# Fitting an antibody to a NIPSNAP family protein

How do we grip a surface where charged side chains lie among small nonpolar patches and exposed backbone? Covering a polar group strips away its water, so a binder has to offer something in return while still fitting closely. That is the problem posed by this site, which spans helix, strand and loop on a NIPSNAP family protein from Micrococcales.

Here is the target: MTSELRTYTATPGKMDALMARFRDHTINLFIEHNMKSLGYWTPVGSPEVLIYLLEHDGDPKANWAAFGTDQRWIDTKAASETEGSLTAKIEAVLLEATDLYPLAEAK

And here is our starting antibody Fv: VH: QVQLQESGPGLVKPSETLSLTCAVSGYSISSLFGWGWIRQPPGKGLEWIGSIIYDWDTNYNPSLKSRVTISVDTSKNQFSLKLSSVTAADTAVYYCAGITELYYYFDNWGQGTLVTVSS VL: QSVLTQPPSVSAAPGQKVTISCSGSSSNIGFFDVSWYQQLPGTAPKLLIYDSNKRASGIPDRFSGSKSGTSATLGITGLQTGDEADYYCGTGALGEFIVFGGGTKLEIK

Computed backbone of the complex, before any changes:
Amino acid sequence: MTSELRTYTATPGKMDALMARFRDHTINLFIEHNMKSLGYWTPVGSPEVLIYLLEHDGDPKANWAAFGTDQRWIDTKAASETEGSLTAKIEAVLLEATDLYPLAEAK
Amino acid sequence: QVQLQESGPGLVKPSETLSLTCAVSGYSISSLFGWGWIRQPPGKGLEWIGSIIYDWDTNYNPSLKSRVTISVDTSKNQFSLKLSSVTAADTAVYYCAGITELYYYFDNWGQGTLVTVSS
Amino acid sequence: QSVLTQPPSVSAAPGQKVTISCSGSSSNIGFFDVSWYQQLPGTAPKLLIYDSNKRASGIPDRFSGSKSGTSATLGITGLQTGDEADYYCGTGALGEFIVFGGGTKLEIK
Repeated sequence: MTSELRTYTATPGKMDALMARFRDHTINLFIEHNMKSLGYWTPVGSPEVLIYLLEHDGDPKANWAAFGTDQRWIDTKAASETEGSLTAKIEAVLLEATDLYPLAEAK
Repeated sequence: QVQLQESGPGLVKPSETLSLTCAVSGYSISSLFGWGWIRQPPGKGLEWIGSIIYDWDTNYNPSLKSRVTISVDTSKNQFSLKLSSVTAADTAVYYCAGITELYYYFDNWGQGTLVTVSS
Repeated sequence: QSVLTQPPSVSAAPGQKVTISCSGSSSNIGFFDVSWYQQLPGTAPKLLIYDSNKRASGIPDRFSGSKSGTSATLGITGLQTGDEADYYCGTGALGEFIVFGGGTKLEIK
């Protein structure tokens, strides 16, 4: 299992639309492509930045390829971005677990 | 370490498709954050063509978007450029380039290959 | 091309200092960090500076970068004849994603 920390900077004025796309479409599509959401946050004082943590089941790059080529995602991205991209920046770090404090176990 | 090498025809006829391949050696193509194509007309400046990163987020220069496709073939450790409906204005040195951390700059460049569009 | 504006050329003597400007807008340099590339005659570009002020691996500390507002600057001190090259700024851009400046030819006299 590999975790991934992702940081999105929304295009100015597009944060509400970005969050709505995550809420209504992106999070569910992640689940279908072996990407479990562990949490979603904004940095204190930075309301136009979205930080989230994913847990990948299997190879992260294969999971992203399956997500990125899913026609439902392609259509959703196109429909939501008719007036330009919702994201100005995307930063990502793939993470290997340590034994210091394991992630919370399933309920 | 990472070595990139462009290949493809040096001469392309007007209205046809320019097709280039970048072979990556020294690392698996999957170990890089992303890849891009940049061109430089003779005696002129750099022009970004397009980029793809490991999450398949793909972006193209708006002036070229209708004619350009970038693709990745992980089994061959290669990525490619297709530019359709070429004219003499597409004559340039074409560079492939790699991204190791963030996708707003290129830290590994191929040697470049000149593509001439002429009858 | 974007509206990243660089002087077409600058010149200086060996051992001197030069600065190269890159002027943009709030939608590019004002929003994203800047990179700088050196292109020696007949060669591919090479990354000098990323994140506006960080040197790429192997780049000597006489190369420096800075950014203020919608402008960026590449500084080169202790000029050597081997620094004669074209220099390009690049940055992210809202709507265009990645843009380059027009390039600056550095002449060492």

HC and LC mark the antibody's heavy and light chains, each numbered sequentially rather than by an antibody convention. Every structure and every shift in binding we discuss comes from computation, with nothing measured.

At the outset, the HC loops meet the target around Glu4, Arg6, Lys61 and Trp64, while the LC loops lie over its Pro12, Ala88 and Lys89. Each design adds mutations to the best so far, which we call the baseline.

## HC Asp57Asn

We begin in CDR-H2, where HC Asp57 forms a salt bridge with target Lys77. HC Asp57Asn keeps the shape and removes the charge.

The design scores above the start and becomes our baseline. The asparagine rests against target Ile90, and the salt bridge is gone. Perhaps a neutral amide is easier to accommodate beside that hydrophobic side chain.

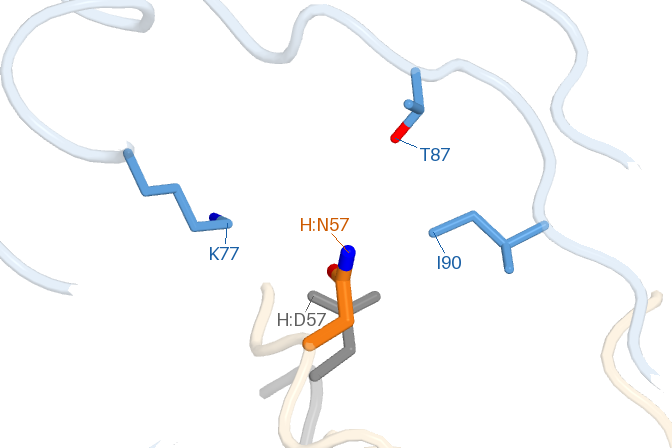
HC Asp57Asn, with the old side chain gray, the new one orange, and target Lys77, Thr87 and Ile90 blue. Dashes in these pictures mark polar contacts in a single prediction; a bond that most other predictions lack is treated as absent in the text.

## HC Tyr54Arg

In the same loop, HC Tyr54 hydrogen-bonds to target Glu4 and lies against Lys61, Trp64 and Ala92. HC Tyr54Arg puts a positive charge near that glutamate.

It ranks far worse, and we keep the baseline. No reliable complex emerges, so we can only infer that a flexible, charged chain is a poor substitute for the ring.

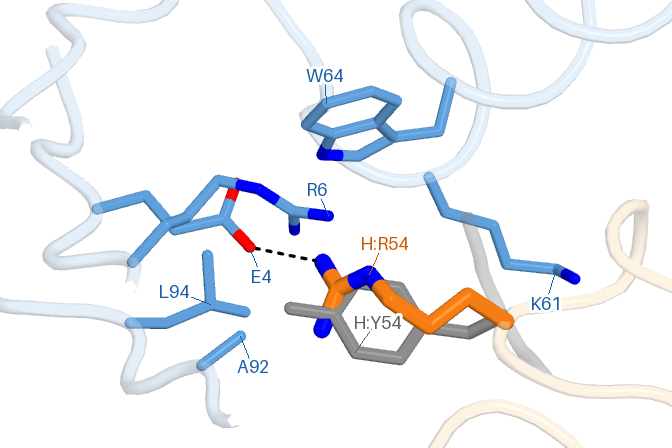
HC Tyr54Arg among target Glu4, Lys61, Trp64 and Ala92.

## HC Tyr54His and HC Leu102Trp

HC Tyr54His offers target Glu4 and Trp64 a smaller polar ring. HC Leu102Trp enlarges a CDR-H3 residue that only grazes target Ile90 and Glu91.

Together they are predicted to impair binding severely. The antibody's placement is uncertain, and we cannot separate lost packing at one position from possible crowding at the other.

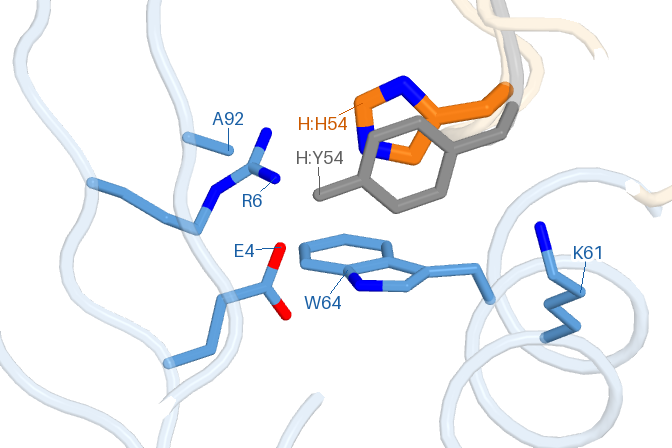
HC Tyr54His beside target Glu4, Arg6 and Trp64.

## HC Ile53His and LC Phe32Tyr

HC Ile53His changes a CDR-H2 residue with no lasting target contact. LC Phe32Tyr adds a hydroxyl to a CDR-L1 ring that covers target Ala88 and Lys89.

This pair ranks better, and we carry both forward. The tyrosine keeps that packing and hydrogen-bonds to the backbone of Ala88, while the histidine stays unengaged. Elsewhere, LC Glu96 gains a hydrogen bond to target Thr87 and HC Tyr54 settles against target Glu4, although LC Phe31 lets go of target Lys89. The added hydrogen bonds plausibly help, but neither mutation can claim the credit alone.

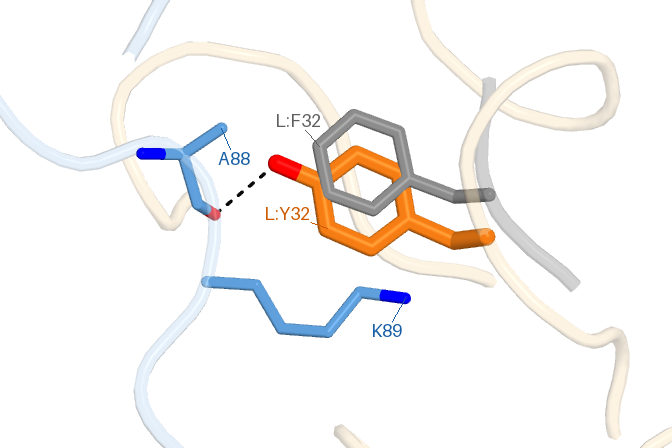
LC Phe32Tyr with target Ala88 and Lys89.

## HC Ile99Gly and HC Tyr103Phe

Now to CDR-H3. HC Ile99Gly removes a side chain with no regular partner on the target, and HC Tyr103Phe takes the hydroxyl off a ring touching target Glu91.

The design is predicted to bind more tightly, so both mutations join the baseline. Neither new residue holds a target contact, which leaves the gain unexplained. A change in the loop's preferred shape is one possibility.

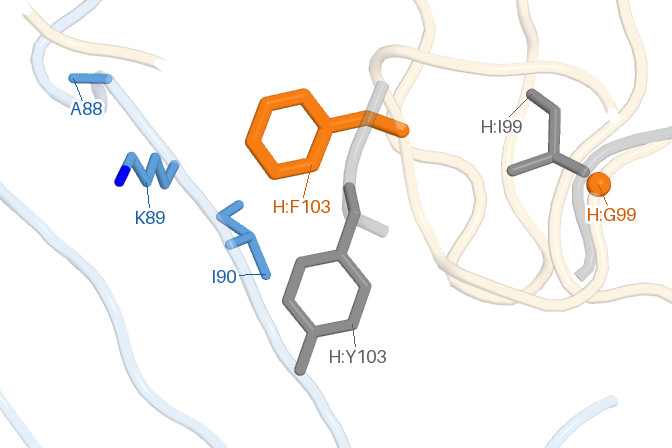
HC Ile99Gly and HC Tyr103Phe near target Ala88, Lys89 and Ile90, with the old binder overlaid on the new pose.

## HC Tyr54Val and HC Asp55Leu

HC Asp55 makes a salt bridge with target Arg6 and leans on Trp64, which HC Tyr54 also touches. HC Tyr54Val and HC Asp55Leu turn both neighbours aliphatic.

The result scores far below the baseline, with no dependable binding geometry. Neither replacement can hydrogen-bond through its side chain, so target Glu4 and Arg6 probably go without partners.

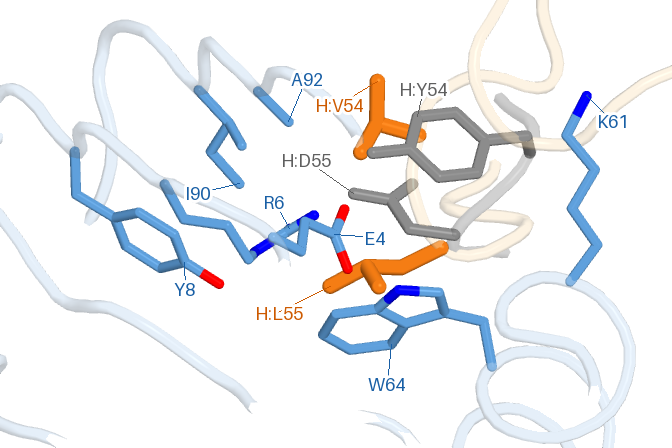
HC Tyr54Val and HC Asp55Leu, overlaid on the earlier pose, near target Glu4, Arg6 and Trp64.

## HC Tyr54Lys and HC Trp56Thr

HC Tyr54Lys swaps the ring beside target Glu4 for an amine. HC Trp56Thr shrinks a residue lying across the target's helix at Ala65, Gly68 and Thr69.

Predicted binding is much weaker, and we get no trustworthy arrangement to inspect. Those small helical residues leave room for a broad ring, so giving up two aromatics likely sacrifices considerable packing.

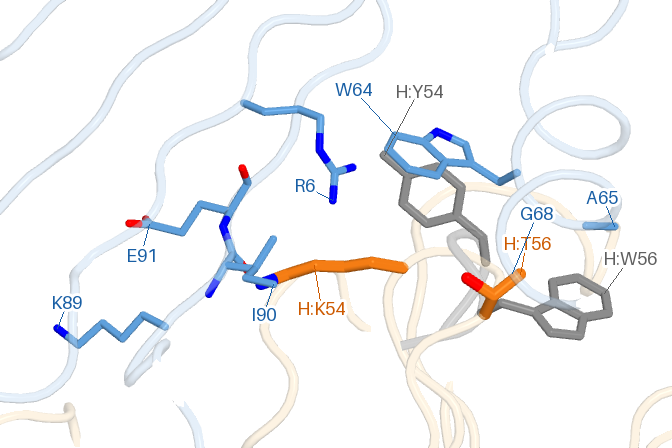
HC Tyr54Lys and HC Trp56Thr, overlaid on the earlier pose, near target Trp64, Ala65 and Gly68.

## HC Asp55Ala and LC Glu96Ser

Here two carboxylates go. HC Asp55Ala removes the partner of target Arg6. LC Glu96Ser shortens a CDR-L3 residue that hydrogen-bonds to target Thr87 and touches Ala88.

This design ranks far worse and cannot be positioned with confidence. Losing the Arg6 salt bridge is a reasonable suspect, though the LC mutation may matter too.

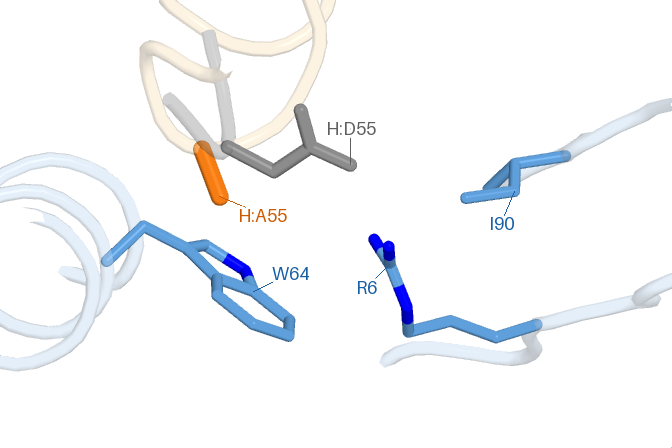
HC Asp55Ala, overlaid on the earlier pose, with target Arg6, Trp64 and Ile90.

## HC Tyr54His and HC Asn57Tyr

HC Tyr54His again alters the ring between target Glu4 and Trp64. Its companion is HC Asn57Tyr, at a position that just brushes target Lys77 and Ile90.

The pair scores far below the baseline. Yet the new tyrosine packs against both residues and hydrogen-bonds to target Glu81, Ser85 and Thr87. The histidine keeps the Glu4 bond but loses the surrounding packing, and HC Ser30 and Leu32 lose their backbone hydrogen bonds to target Lys61. Apparently, extra polar contacts nearby cannot make up for that fit.

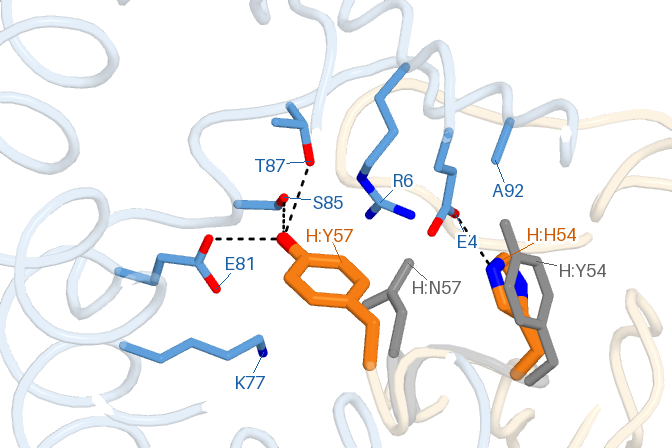
HC Tyr54His and HC Asn57Tyr with target Glu4, Lys77, Glu81, Ser85 and Thr87.

## HC Tyr54Asp and HC Phe103Tyr

HC Tyr54Asp makes the partner of target Glu4 acidic. HC Phe103Tyr restores a hydroxyl to a ring with no consistent target contact.

The combination is predicted to impair binding. HC Tyr103 hydrogen-bonds to the backbone of target Ile90, but the aspartate merely skims target Trp64, and HC Leu32 loses its bond to target Lys61. Lost ring packing is a likely cause, perhaps compounded by repulsion from Glu4.

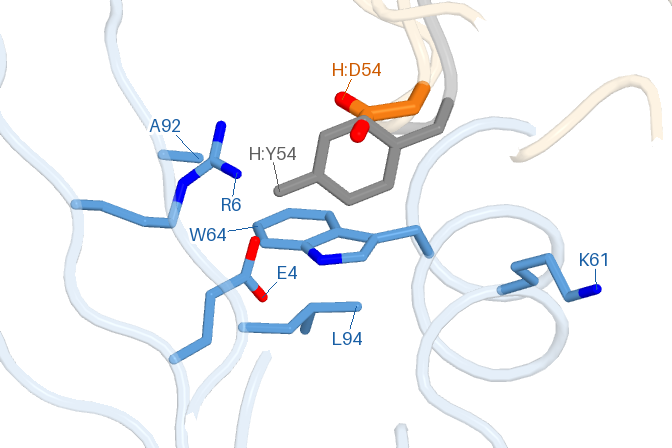
HC Tyr54Asp among target Glu4, Lys61 and Trp64.

## LC Phe31Gln and LC Tyr32Phe

In CDR-L1, LC Phe31Gln replaces a ring that now contacts target Thr9, Ala88 and Lys89. LC Tyr32Phe removes the hydroxyl bonded to the Ala88 backbone.

The design ranks about level with the baseline, which we retain. The glutamine preserves a backbone hydrogen bond to Lys89, and the phenylalanine packs only against that lysine. Meanwhile HC Phe103 picks up target Ile90 and Glu91, which may offset the lost LC contacts.

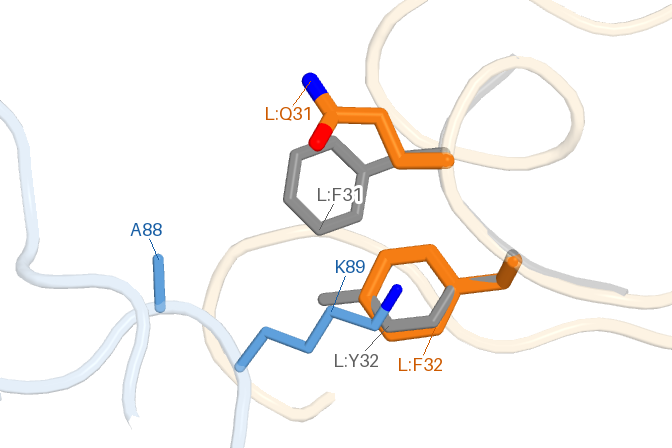
LC Phe31Gln and LC Tyr32Phe by target Ala88 and Lys89, with the old binder overlaid on the new pose.

## HC Phe103Tyr and LC Tyr32Phe

Next we move a hydroxyl between chains. HC Phe103Tyr adds one to an unengaged ring, while LC Tyr32Phe takes away the one reaching target Ala88.

This scores below the baseline. HC Tyr103 finds no lasting partner, and LC Phe32 retains only target Lys89. Losing Ala88 may contribute, but the previous design tolerates that loss, so context seems to matter.

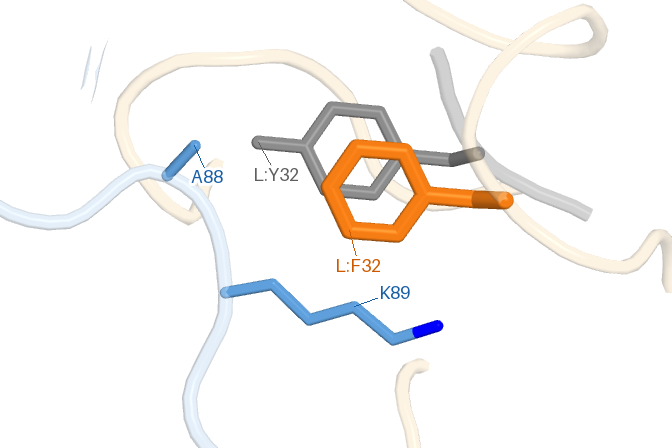
LC Tyr32Phe beside target Ala88 and Lys89.

## HC Phe33Tyr

HC Phe33, in CDR-H1, sits against target Lys61. HC Phe33Tyr extends it by a single hydroxyl.

The design is predicted to bind more weakly. The ring no longer holds its contact, and the backbone bond from HC Leu32 to Lys61 disappears. The hydroxyl may fit poorly here and nudge the loop away.

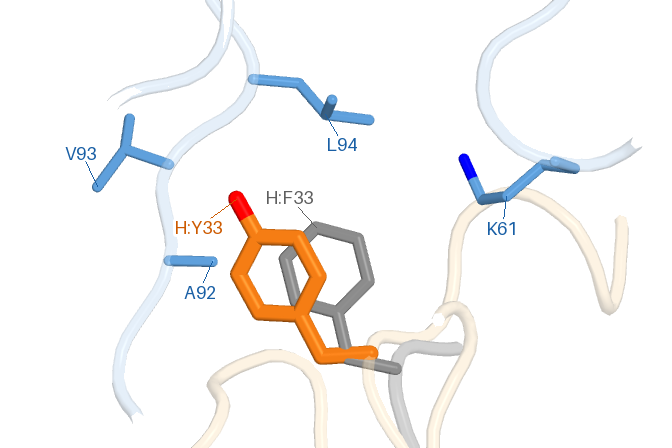
HC Phe33Tyr near target Lys61, Ala92 and Leu94.

## HC Tyr54Gly and LC Gly95Gln

HC Tyr54Gly deletes the side chain nestled among target Glu4, Lys61, Trp64 and Ala92. LC Gly95Gln adds one where CDR-L3 lightly meets target Ser85.

The pair ranks far worse. The glycine scarcely reaches Trp64, the glutamine has no stable contact, and both CDR-H1 backbone bonds to Lys61 vanish. This suggests that the tyrosine also helps seat the neighbouring loop.

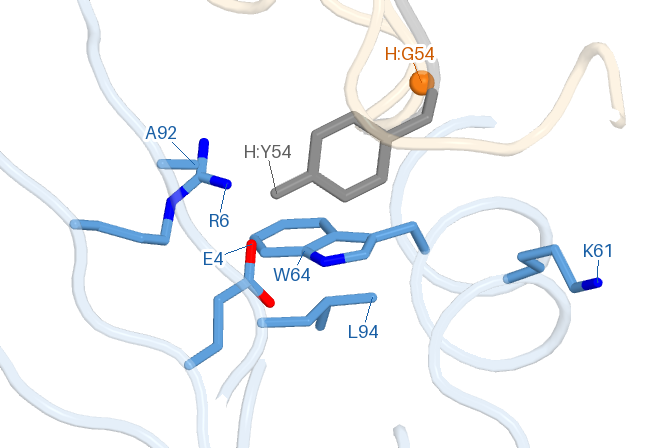
HC Tyr54Gly with target Glu4, Lys61, Trp64 and Ala92.

## LC Phe97Arg

LC Phe97Arg introduces a charge at a CDR-L3 position that makes no sustained contact with the target.

It scores below the baseline. The arginine is equally unengaged, while HC Leu32 loses its bond to target Lys61. Local contacts don't explain this; the phenylalanine might support the antibody's own structure.

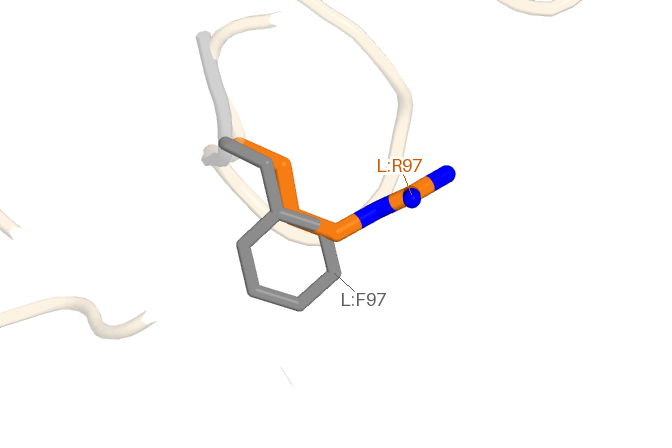
LC Phe97Arg, with no target residue near enough to draw.

## HC Glu101Ser

HC Glu101Ser removes a charge from CDR-H3, again at a position without a steady target partner.

Predicted binding is essentially unchanged, and the baseline stands. The serine gains no contact either, so this charge seems to matter little for recognition.

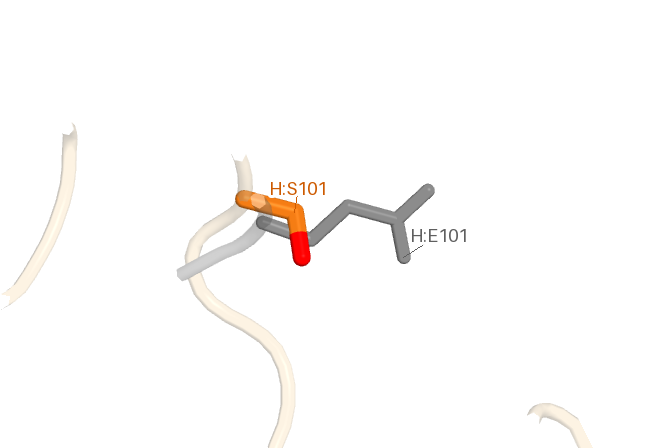
HC Glu101Ser, with no target residue close enough to show.

## HC Asn57Leu and LC Leu94Glu

HC Asn57Leu puts a hydrocarbon at the fringe of target Lys77 and Ile90. LC Leu94Glu charges the CDR-L3 residue that covers target Pro12.

Together they are predicted to impair binding greatly. HC Leu57 stays peripheral. The glutamate leaves Pro12 for target Ala88, which LC Phe31 and Glu96 stop packing against. A carboxylate probably suits this nonpolar patch badly, though we haven't isolated its effect.

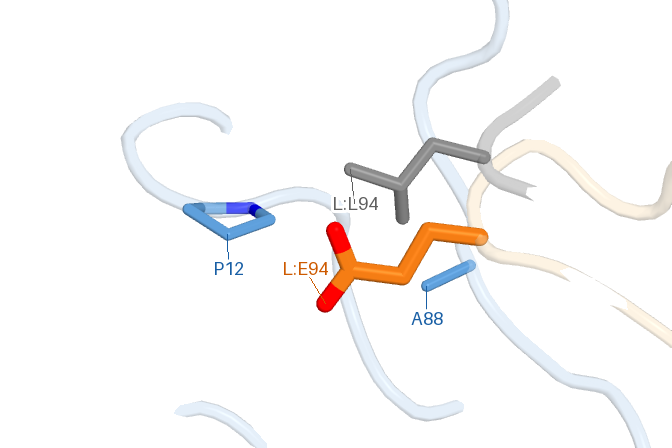
LC Leu94Glu with target Pro12 and Ala88.

## HC Tyr54Ile and HC Phe103Tyr

HC Tyr54Ile puts a branched hydrocarbon where the ring meets target Glu4 and Trp64. HC Phe103Tyr again modifies the unengaged CDR-H3 ring.

The design ranks far worse. The isoleucine only grazes Trp64, as the new tyrosine does target Ile90. Both CDR-H1 bonds to target Lys61 go, along with HC Leu102's packing against target Ala92. Hydrophobicity alone appears insufficient at HC position 54.

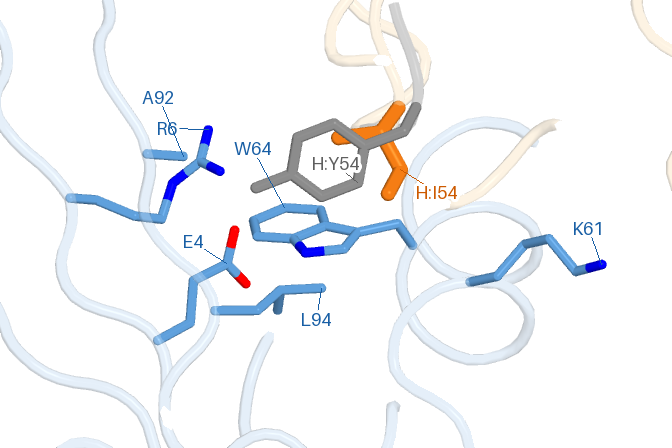
HC Tyr54Ile among target Glu4, Lys61, Trp64 and Ala92.

## What this target asks of a binder

Our best design carries HC Ile53His, Asp57Asn, Ile99Gly and Tyr103Phe, plus LC Phe32Tyr. It ranks far better than the start, and its interface is predicted with confidence.

Its sequence is: VH: QVQLQESGPGLVKPSETLSLTCAVSGYSISSLFGWGWIRQPPGKGLEWIGSIHYDWNTNYNPSLKSRVTISVDTSKNQFSLKLSSVTAADTAVYYCAGGTELFYYFDNWGQGTLVTVSS VL: QSVLTQPPSVSAAPGQKVTISCSGSSSNIGFYDVSWYQQLPGTAPKLLIYDSNKRASGIPDRFSGSKSGTSATLGITGLQTGDEADYYCGTGALGEFIVFGGGTKLEIK

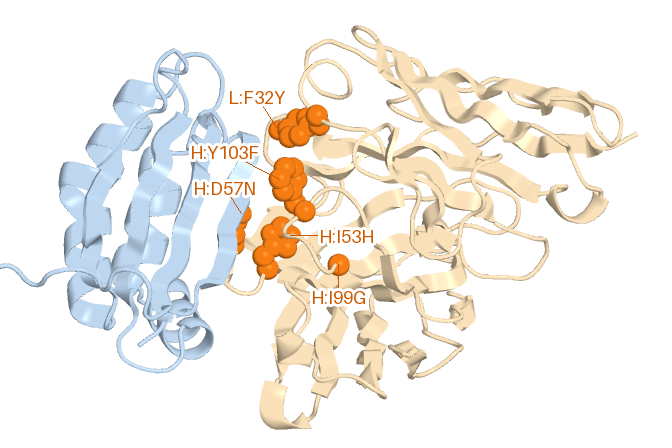
The final complex, with the target pale blue, the binder pale orange and side chains that differ from the start as orange spheres.

Above all, the predictions favor tyrosine at HC 54, hydrogen-bonding to target Glu4 while packing against Lys61, Trp64 and Ala92. Every design replacing it ranks worse, although only arginine is tried alone. Beside it, they favor neutral asparagine over aspartate at HC 57. Paired mutations also support keeping HC Asp55 for target Arg6 and the broad HC Trp56 for the helix. In CDR-H1, phenylalanine is preferred to tyrosine at HC 33, with the backbone bonds to target Lys61 intact.

On the LC side, where these positions change only in pairs, the predictions lean toward Tyr32 for the backbone of target Ala88, nonpolar Leu94 for target Pro12, and Glu96 for target Thr87. They discourage stripping the CDR-H2 aromatics or putting charge at LC 94 or LC 97. And they caution us against judging by polar contacts alone: here a design can lose a salt bridge and rank better, or gain hydrogen bonds and rank far worse.